The target was a hydroxymyristoyl-ACP dehydratase from Nitrospirota, possibly a single domain of that protein.

Target sequence: MNTIRREIAACMTDLTESNHVLTSHFTFPDDFVGFQGHFPARKILPGVCQIQCVRFMLERWSTRTVALKEIVGAKYFAPIVPSEQVTCTCKEVRDTSEIFVLKAVLTKGEQKISEIKLKVRFVENNAEQ

The site comprised the N-terminal helix around Arg6 and Glu7, the adjoining strand, the Asp31 loop, a second helix around Phe56 and Arg60, and the C-terminal tail. The binder was an antibody Fv.

Starting sequences: VH: QVQLQESGPGLVKPSETLSLTCSVSGASISDYFWIWIRQPAGKGLEWIGRFLYRPKANYNPSLRSRVTMSVDTSKNQFSLKLTSVTAADTAVYYCARDGSPYIPGLGIAYWGQGTLVTVSS VL: DIQMTQSPATLSASVGDRVSITCRASQSNIIGPAWYQQKPGKAPKLLIYKASRLQSGVPSRFSGSGSGSEFTLTISSLQPDDFAIYYCQQLLVTSSTFGQGTKVEIK

The predicted pose of the binder on its target:
Amino acid sequence: MNTIRREIAACMTDLTESNHVLTSHFTFPDDFVGFQGHFPARKILPGVCQIQCVRFMLERWSTRTVALKEIVGAKYFAPIVPSEQVTCTCKEVRDTSEIFVLKAVLTKGEQKISEIKLKVRFVENNAEQ
Amino acid sequence: QVQLQESGPGLVKPSETLSLTCSVSGASISDYFWIWIRQPAGKGLEWIGRFLYRPKANYNPSLRSRVTMSVDTSKNQFSLKLTSVTAADTAVYYCARDGSPYIPGLGIAYWGQGTLVTVSS
Amino acid sequence: DIQMTQSPATLSASVGDRVSITCRASQSNIIGPAWYQQKPGKAPKLLIYKASRLQSGVPSRFSGSGSGSEFTLTISSLQPDDFAIYYCQQLLVTSSTFGQGTKVEIK
């Protein structure tokens, strides 16, 4: 298991579904691994970590591993710094074994942080013996 | 074959610290999420916490102020400390592994045999 | 905070009976529960995860169902080996809660 996936698991505080929309909140502590070297004067969450948060939301919701097929698009409007609560909302999520495209929006309060569009597929995963 | 074994003192005095270690074989401690559960005699199961990565863990809110979990990767062990114990902390303590290396909360498929800890003067 | 209310507390049944145990979460959660069997002096044994997924090696007479806030463990034809205590467990993002337990005993 890579370090970033383990630490993202610790940054998620909830996961809910309402009206076919997944919503979760994340808070990244000052010592989160994604801030290492990014940047010494001002810690800013890398865009790749935001994509990993979306992936983890899908994995927790579905209890399946997510195969990321394509980052269809990613737009970043504002930075995420330590200790800020960020809301991630995923729409067009499908409970299917087929490839599908979803849309995710990250916000801080009313401020839009990013828009992410991913092409993914679920891979079945069972509890190990 | 994954095996978990609890070890530690079976008797702890009130107000002292309960310390337990779980030794793991058949899997690397670094690859999974690890859990402590306890059960007082004749009572139900109580989830204590899940270790995430050093030093982060999720703890039962009712125990959070008294509990610490840790990992020793070189010994393939994880540990529990519970401070300021009372008779109410007398229970069988189980260490356990979460069911998946990637997704926490998939159920608890691997349990230790349990160890009784008695809190008594 | 999600609480798991399990019912009944005790269930008396005969070999061959169909039995059901209910677990209700205090609020809706999309992460489905696990179910465990525990015999005296033994650690719990995982039966069902994600509400309805049967754990490997568990007999097919065990099944789980439900969604949202209400979940059921069913034993389709009770066997002598099935007299035990059963627990549900809600697996939240940052915590977990077990139900109070249901003792299934001989009538």

Numbering is sequential along each chain, and residues without a VH or VL label belong to the target. All structures and binding outcomes were computed, not measured. Each round modified the best design so far, termed the reference, and was compared with it.

Round 1 changed VH Tyr53 to Ala, Lys56 to His, Ile103 to Asp and Tyr110 to Arg. Predicted binding was much weaker, and no reliable complex emerged. The original side chains had contacted Glu7 and Ala10, Asp31, Glu59 through Arg64, and Glu128, respectively, so the loss could not be assigned to one substitution.

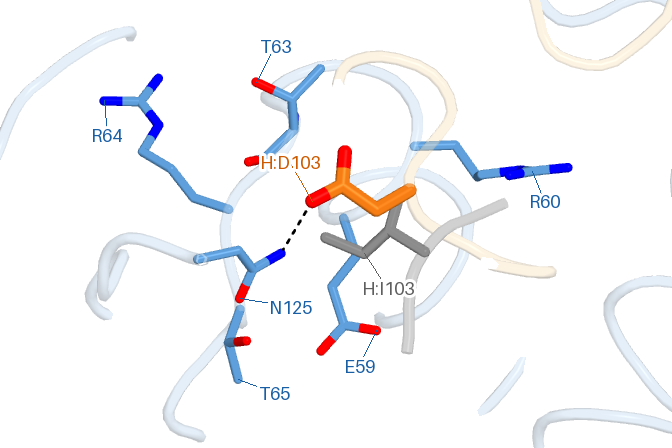
VH Ile103 to Asp near Glu59, Arg60 and Thr63, with the old side chain gray, the new one orange and target residues blue. Only one of the repeated predictions is pictured each time, with dashes for its possible hydrogen bonds; some don't hold up in repeat predictions, and the text doesn't count them.

Round 2 changed VH Lys56 to Trp, which was strongly disfavored by the calculation. The lysine had formed a salt bridge with target Asp31, whereas the variant could not be placed reliably. A bulky, neutral ring probably suited this acidic spot poorly.

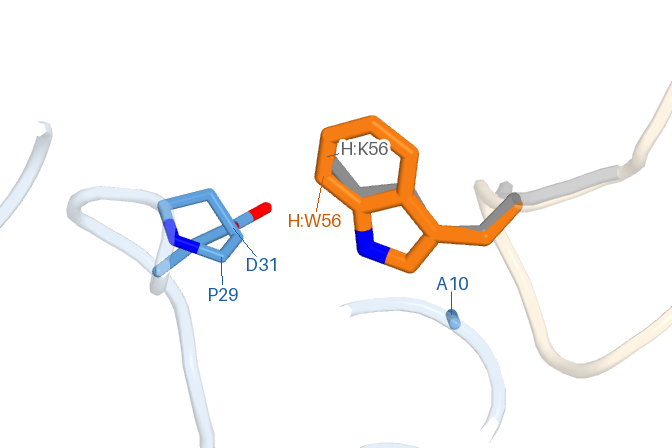
VH Lys56 to Trp, overlaid on the reference pose, near Ala10, Pro29 and target Asp31.

In round 3, VH Gly107 to Glu was predicted to improve binding and was carried forward. Neither residue contacted the target consistently. The pose shifted, with VL Ile31 replacing VH Leu106 against Thr63, suggesting an indirect effect through the CDR-H3 loop.

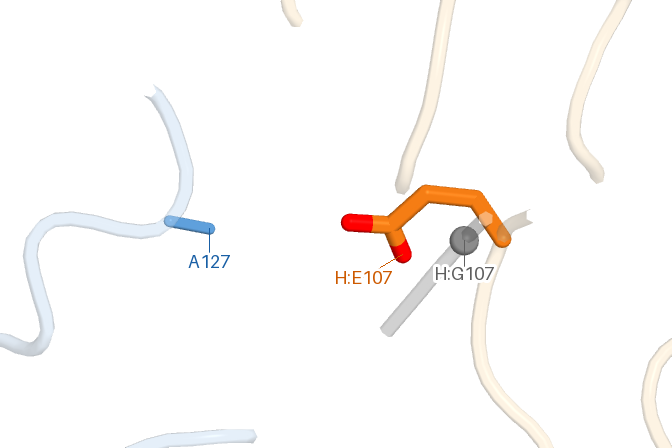
VH Gly107 to Glu near Ala127.

Round 4 combined VH Leu52 to Tyr, Lys56 to Arg, Pro101 to Gly and Tyr102 to Leu. Predicted affinity was higher, and this became the reference. In another shifted pose, VH Tyr52 kept the leucine's contact with Ala10, added packing against Arg6 and Glu7, and hydrogen-bonded to Glu7. VH Lys56 had by then only grazed the target, but the arginine formed salt bridges with Glu7 and Asp31. VH Gly101 lost a backbone hydrogen bond to Arg6, while VH Leu102 extended packing from Arg5 to Asn2 and Arg6. Better pairing with the acidic residues was a plausible contributor, although no substitution was isolated.

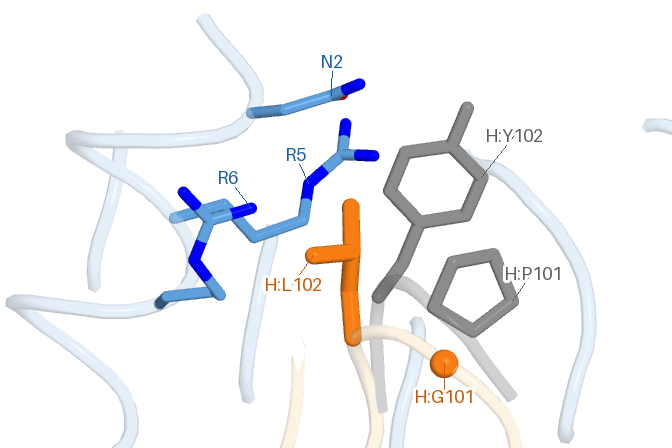
VH Tyr102 to Leu and Pro101 to Gly near Asn2, Arg5 and Arg6.

In round 5, VH Leu102 became Ile, and predicted binding was essentially unchanged, so the reference stood. Isoleucine touched Asn2 but no longer Arg5 or Arg6, implying that this packing mattered little.

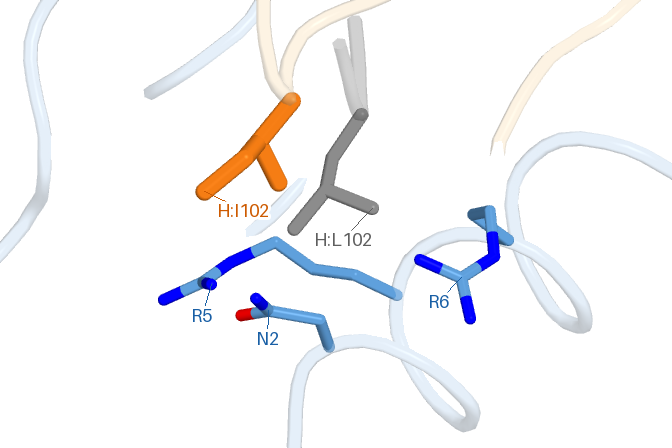
VH Leu102 to Ile near Asn2, Arg5 and Arg6.

Round 6 paired VH Arg54 to Ser with VH Pro104 to Trp. Predicted binding was greatly reduced, with no dependable pose. The arginine had formed a salt bridge with Glu7 and a hydrogen bond to the target Asp31 backbone, and the proline had rested against Ala9 and Phe56. Lost charge pairing or crowding between the helices could have been responsible.

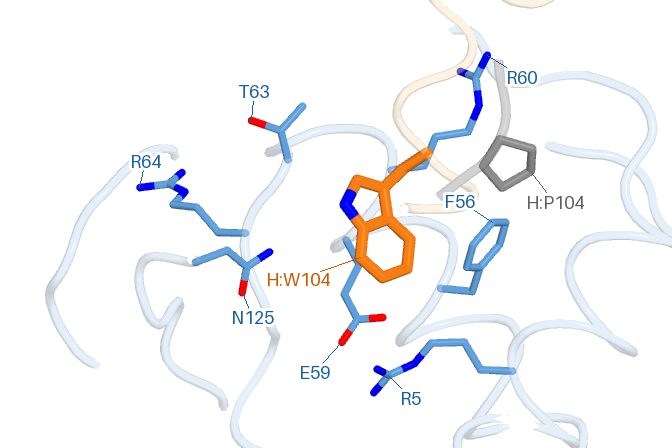
VH Pro104 to Trp, overlaid on the reference pose, near Arg5, Phe56 and Arg60.

Round 7 changed VH Leu102 to Asp and VL Arg53 to Gly. Predicted affinity was about the same, and neither was retained. The aspartate touched only Arg5, and the glycine gave up hydrogen bonds to Thr63 and the Ser62 backbone. Both positions appeared tolerant, unless their effects cancelled.

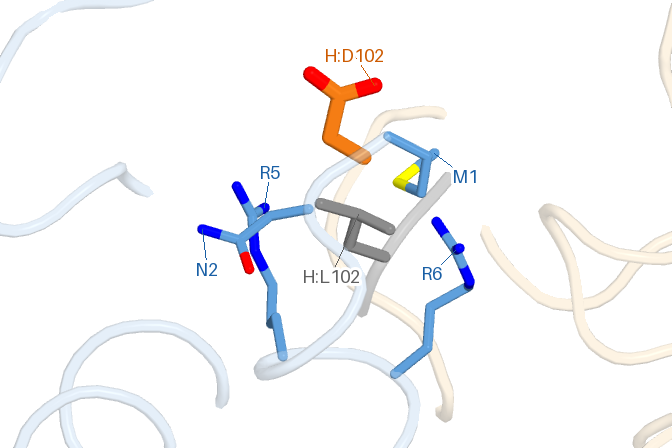
VH Leu102 to Asp near Asn2, Arg5 and Arg6.

Round 8 introduced VH Tyr52 to Leu, Arg54 to Glu, Ser100 to Ala and Leu106 to Glu. Together they were predicted to impair binding severely. The pose moved, VH positions 52 and 54 lost their bonds to Glu7, and VH position 106 left Arg60 and Thr63. VH Ser100 had made little contact. Repulsion between VH Glu54 and the acidic patch may have contributed.

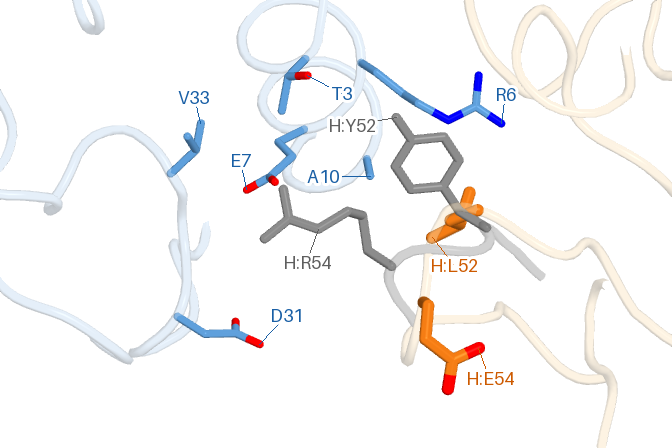
VH Tyr52 to Leu and Arg54 to Glu near Glu7, Ala10 and target Asp31.

With VH Arg56 to Lys and VL Gln55 to His in round 9, predicted binding was weaker. The lysine touched Ala10 but lacked the salt bridges to Glu7 and target Asp31, while VL position 55 had no stable contact in either form. Arginine's longer reach and broader charged group thus seemed more useful than positive charge alone.

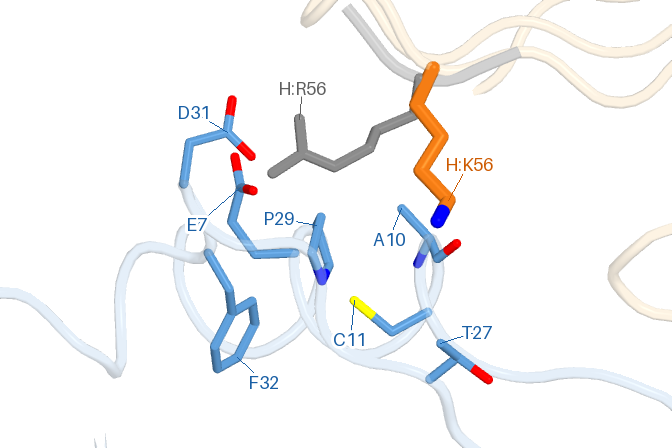
VH Arg56 to Lys near Glu7, Ala10 and target Asp31.

Round 10 changed VH Asp31 to Ser, Phe33 to Pro, Tyr52 to Leu and Tyr110 to Arg. Predicted affinity was far lower. The respective losses were a salt bridge to Arg6, packing on Ala9 and Ala10, and a hydrogen bond to Glu7. A new salt bridge from VH Arg110 to Glu128 apparently could not offset this weakened hold on the N-terminal helix.

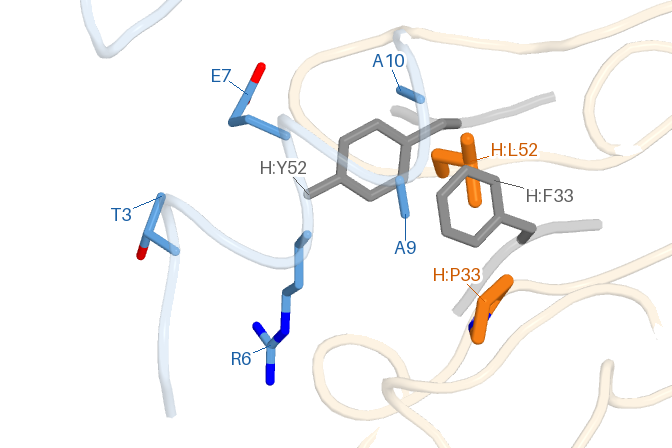
VH Tyr52 to Leu and Phe33 to Pro near Arg6, Glu7, Ala9 and Ala10.

Round 11 paired VH Gly105 to Leu with VL Leu91 to Val. Predicted binding was greatly improved, and the variant became the reference. Both positions kept their backbone hydrogen bonds to Arg60, and VH Leu105 added packing against Ala9 and Phe56. Covering this nonpolar surface, which glycine had no side chain to reach, was the likelier cause, though the substitutions were not separated.

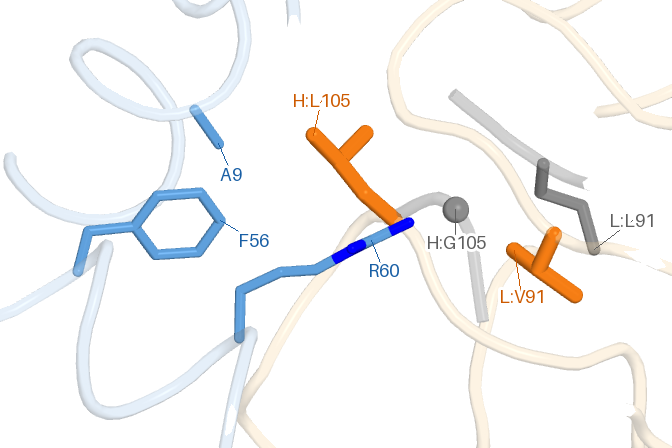
VH Gly105 to Leu and VL Leu91 to Val near Ala9, Phe56 and Arg60.

In round 12, VH Ser100 to Val was strongly disfavored by the calculation. Direct contacts did not explain this, since neither residue engaged the target steadily. VH Pro104 lost Arg5 and VH Leu106 lost Thr63, so the branched side chain may have distorted CDR-H3.

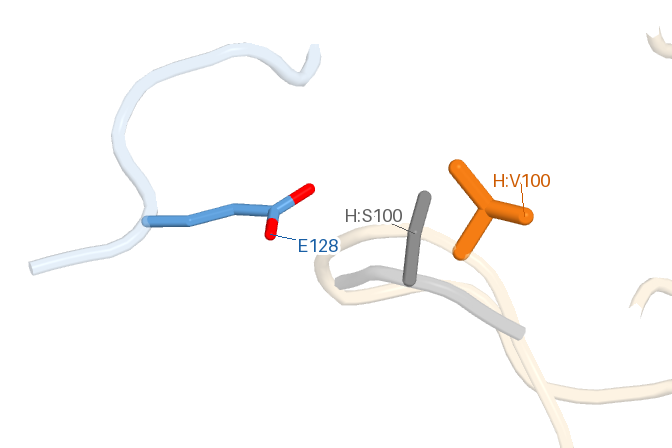
VH Ser100 to Val near Glu128.

Round 13 changed VH Phe33 to Val and Leu102 to Thr, and predicted binding was much weaker. Valine lost the ring's packing on Arg6, Ala9 and Ala10, and the neighboring bonds from VH Asp31 to Arg6 and VH Tyr52 to Glu7 also disappeared. VH position 102 was marginal before and after, pointing to the missing ring as the probable cause.

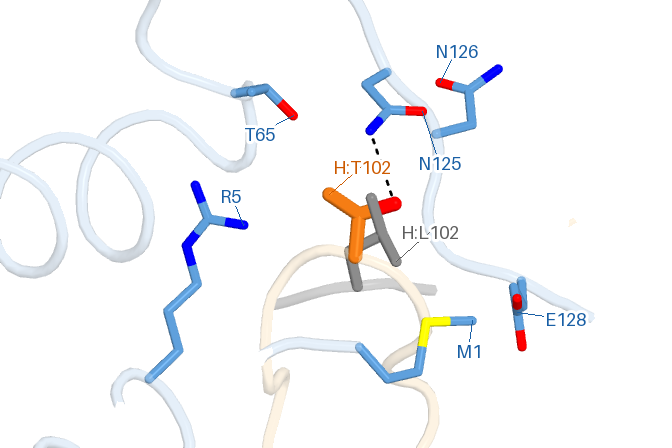
VH Leu102 to Thr near Arg5, Thr65 and Asn125.

In round 14, VH Ile103 to Tyr with Pro104 to Ala gave far lower predicted affinity. The tyrosine kept most of the isoleucine's packing and hydrogen-bonded to Arg60 and Asn125, but alanine largely lost the proline's contacts with Arg5, Ala9 and Phe56. VH Leu105 also lost its bond to Arg60, suggesting that the proline may have both packed and shaped the loop.

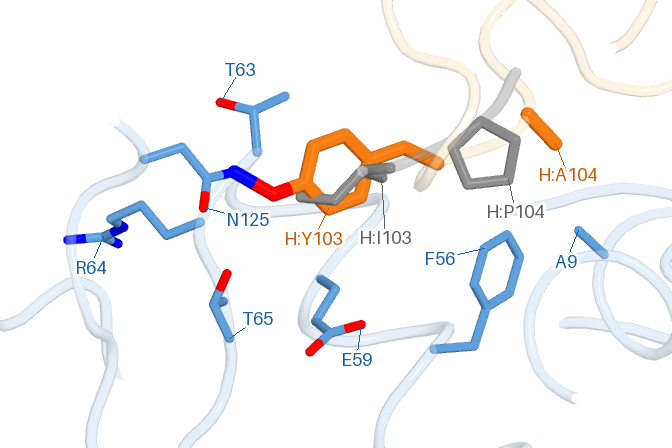
VH Ile103 to Tyr and Pro104 to Ala near Ala9, Phe56, Thr63 and Asn125.

Round 15 combined VH Tyr52 to Arg, Pro104 to Phe and Leu106 to Ile with VL Lys50 to Ser. Predicted binding was sharply reduced, and no credible pose remained. The replaced residues had contacted both helices, including a hydrogen bond from VL Lys50 to the Trp61 backbone, so individual effects were unresolved.

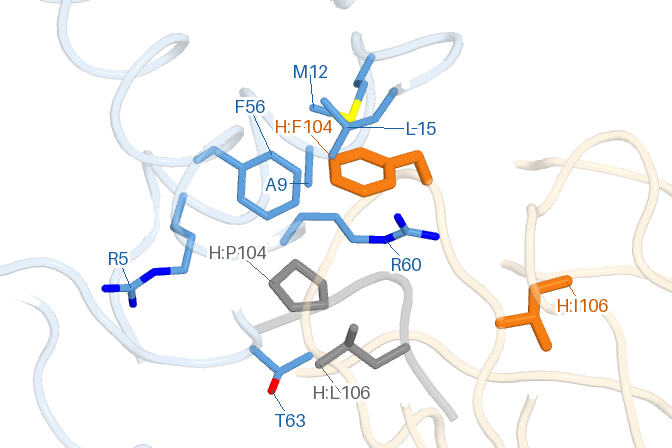
VH Pro104 to Phe and Leu106 to Ile, overlaid on the reference pose, near Phe56, Arg60 and Thr63.

In round 16, VH Tyr52 to Glu was predicted to impair binding greatly. The glutamate touched only Ala10, losing the tyrosine's packing on Arg6 and Glu7 and its hydrogen bond to Glu7. VH Asp31 also released Arg6. The ring and hydroxyl therefore seemed important, and an acid near Glu7 was probably unwelcome.

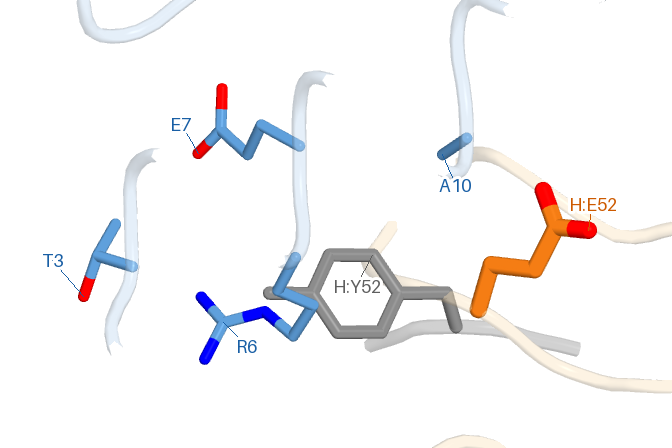
VH Tyr52 to Glu near Arg6, Glu7 and Ala10.

Round 17 changed VH Arg56 to Asn and Leu106 to Phe, and predicted affinity was lower. Asparagine traded the salt bridge with target Asp31 for a hydrogen bond to the Ala10 backbone, and phenylalanine kept Arg60 but lost Thr63. Either loss could have contributed.

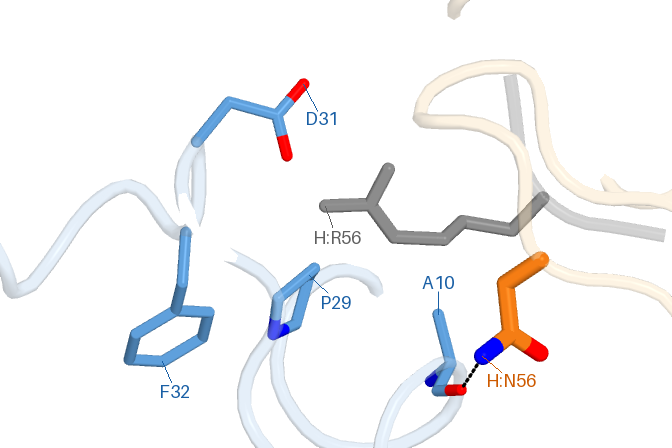
VH Arg56 to Asn near Ala10, Pro29 and target Asp31.

The best design was that of round 11, with far stronger predicted binding than the start. It carried VH Tyr52, Arg56, Gly101, Leu102, Leu105 and Glu107, together with VL Val91.

Final sequences: VH: QVQLQESGPGLVKPSETLSLTCSVSGASISDYFWIWIRQPAGKGLEWIGRFYYRPRANYNPSLRSRVTMSVDTSKNQFSLKLTSVTAADTAVYYCARDGSGLIPLLEIAYWGQGTLVTVSS VL: DIQMTQSPATLSASVGDRVSITCRASQSNIIGPAWYQQKPGKAPKLLIYKASRLQSGVPSRFSGSGSGSEFTLTISSLQPDDFAIYYCQQVLVTSSTFGQGTKVEIK

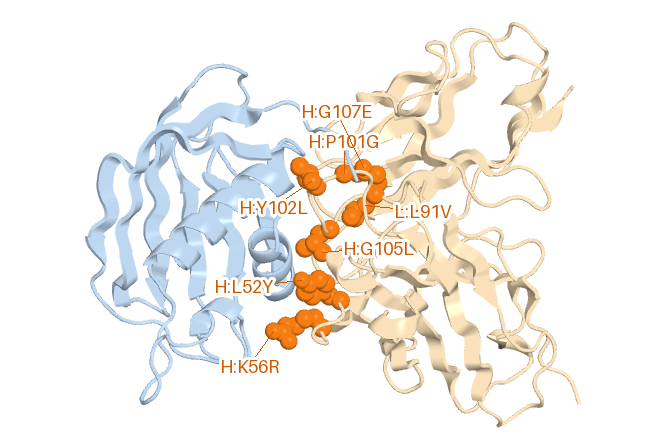
The final complex, with the target pale blue, the binder pale orange and side chains differing from the start as orange spheres.

Overall, the predictions favored aromatic VH Phe33 and Tyr52 against the N-terminal helix, acidic VH Asp31 opposite Arg6, and arginines at VH 54 and 56 facing Glu7 and target Asp31. They also favored a nonpolar CDR-H3 tip, with VH Pro104 and Leu105 covering Ala9 and Phe56, and VH Ile103 and Leu106 flanking Thr63. Backbone hydrogen bonds from both chains held Arg60, while VL Ile30 and Val93 covered the strand. VH position 102 tolerated variation. The calculation disfavored Glu at VH 52, Trp at VH 56 and Val at VH 100, as well as every combination that replaced VH Phe33, Arg54 or Pro104.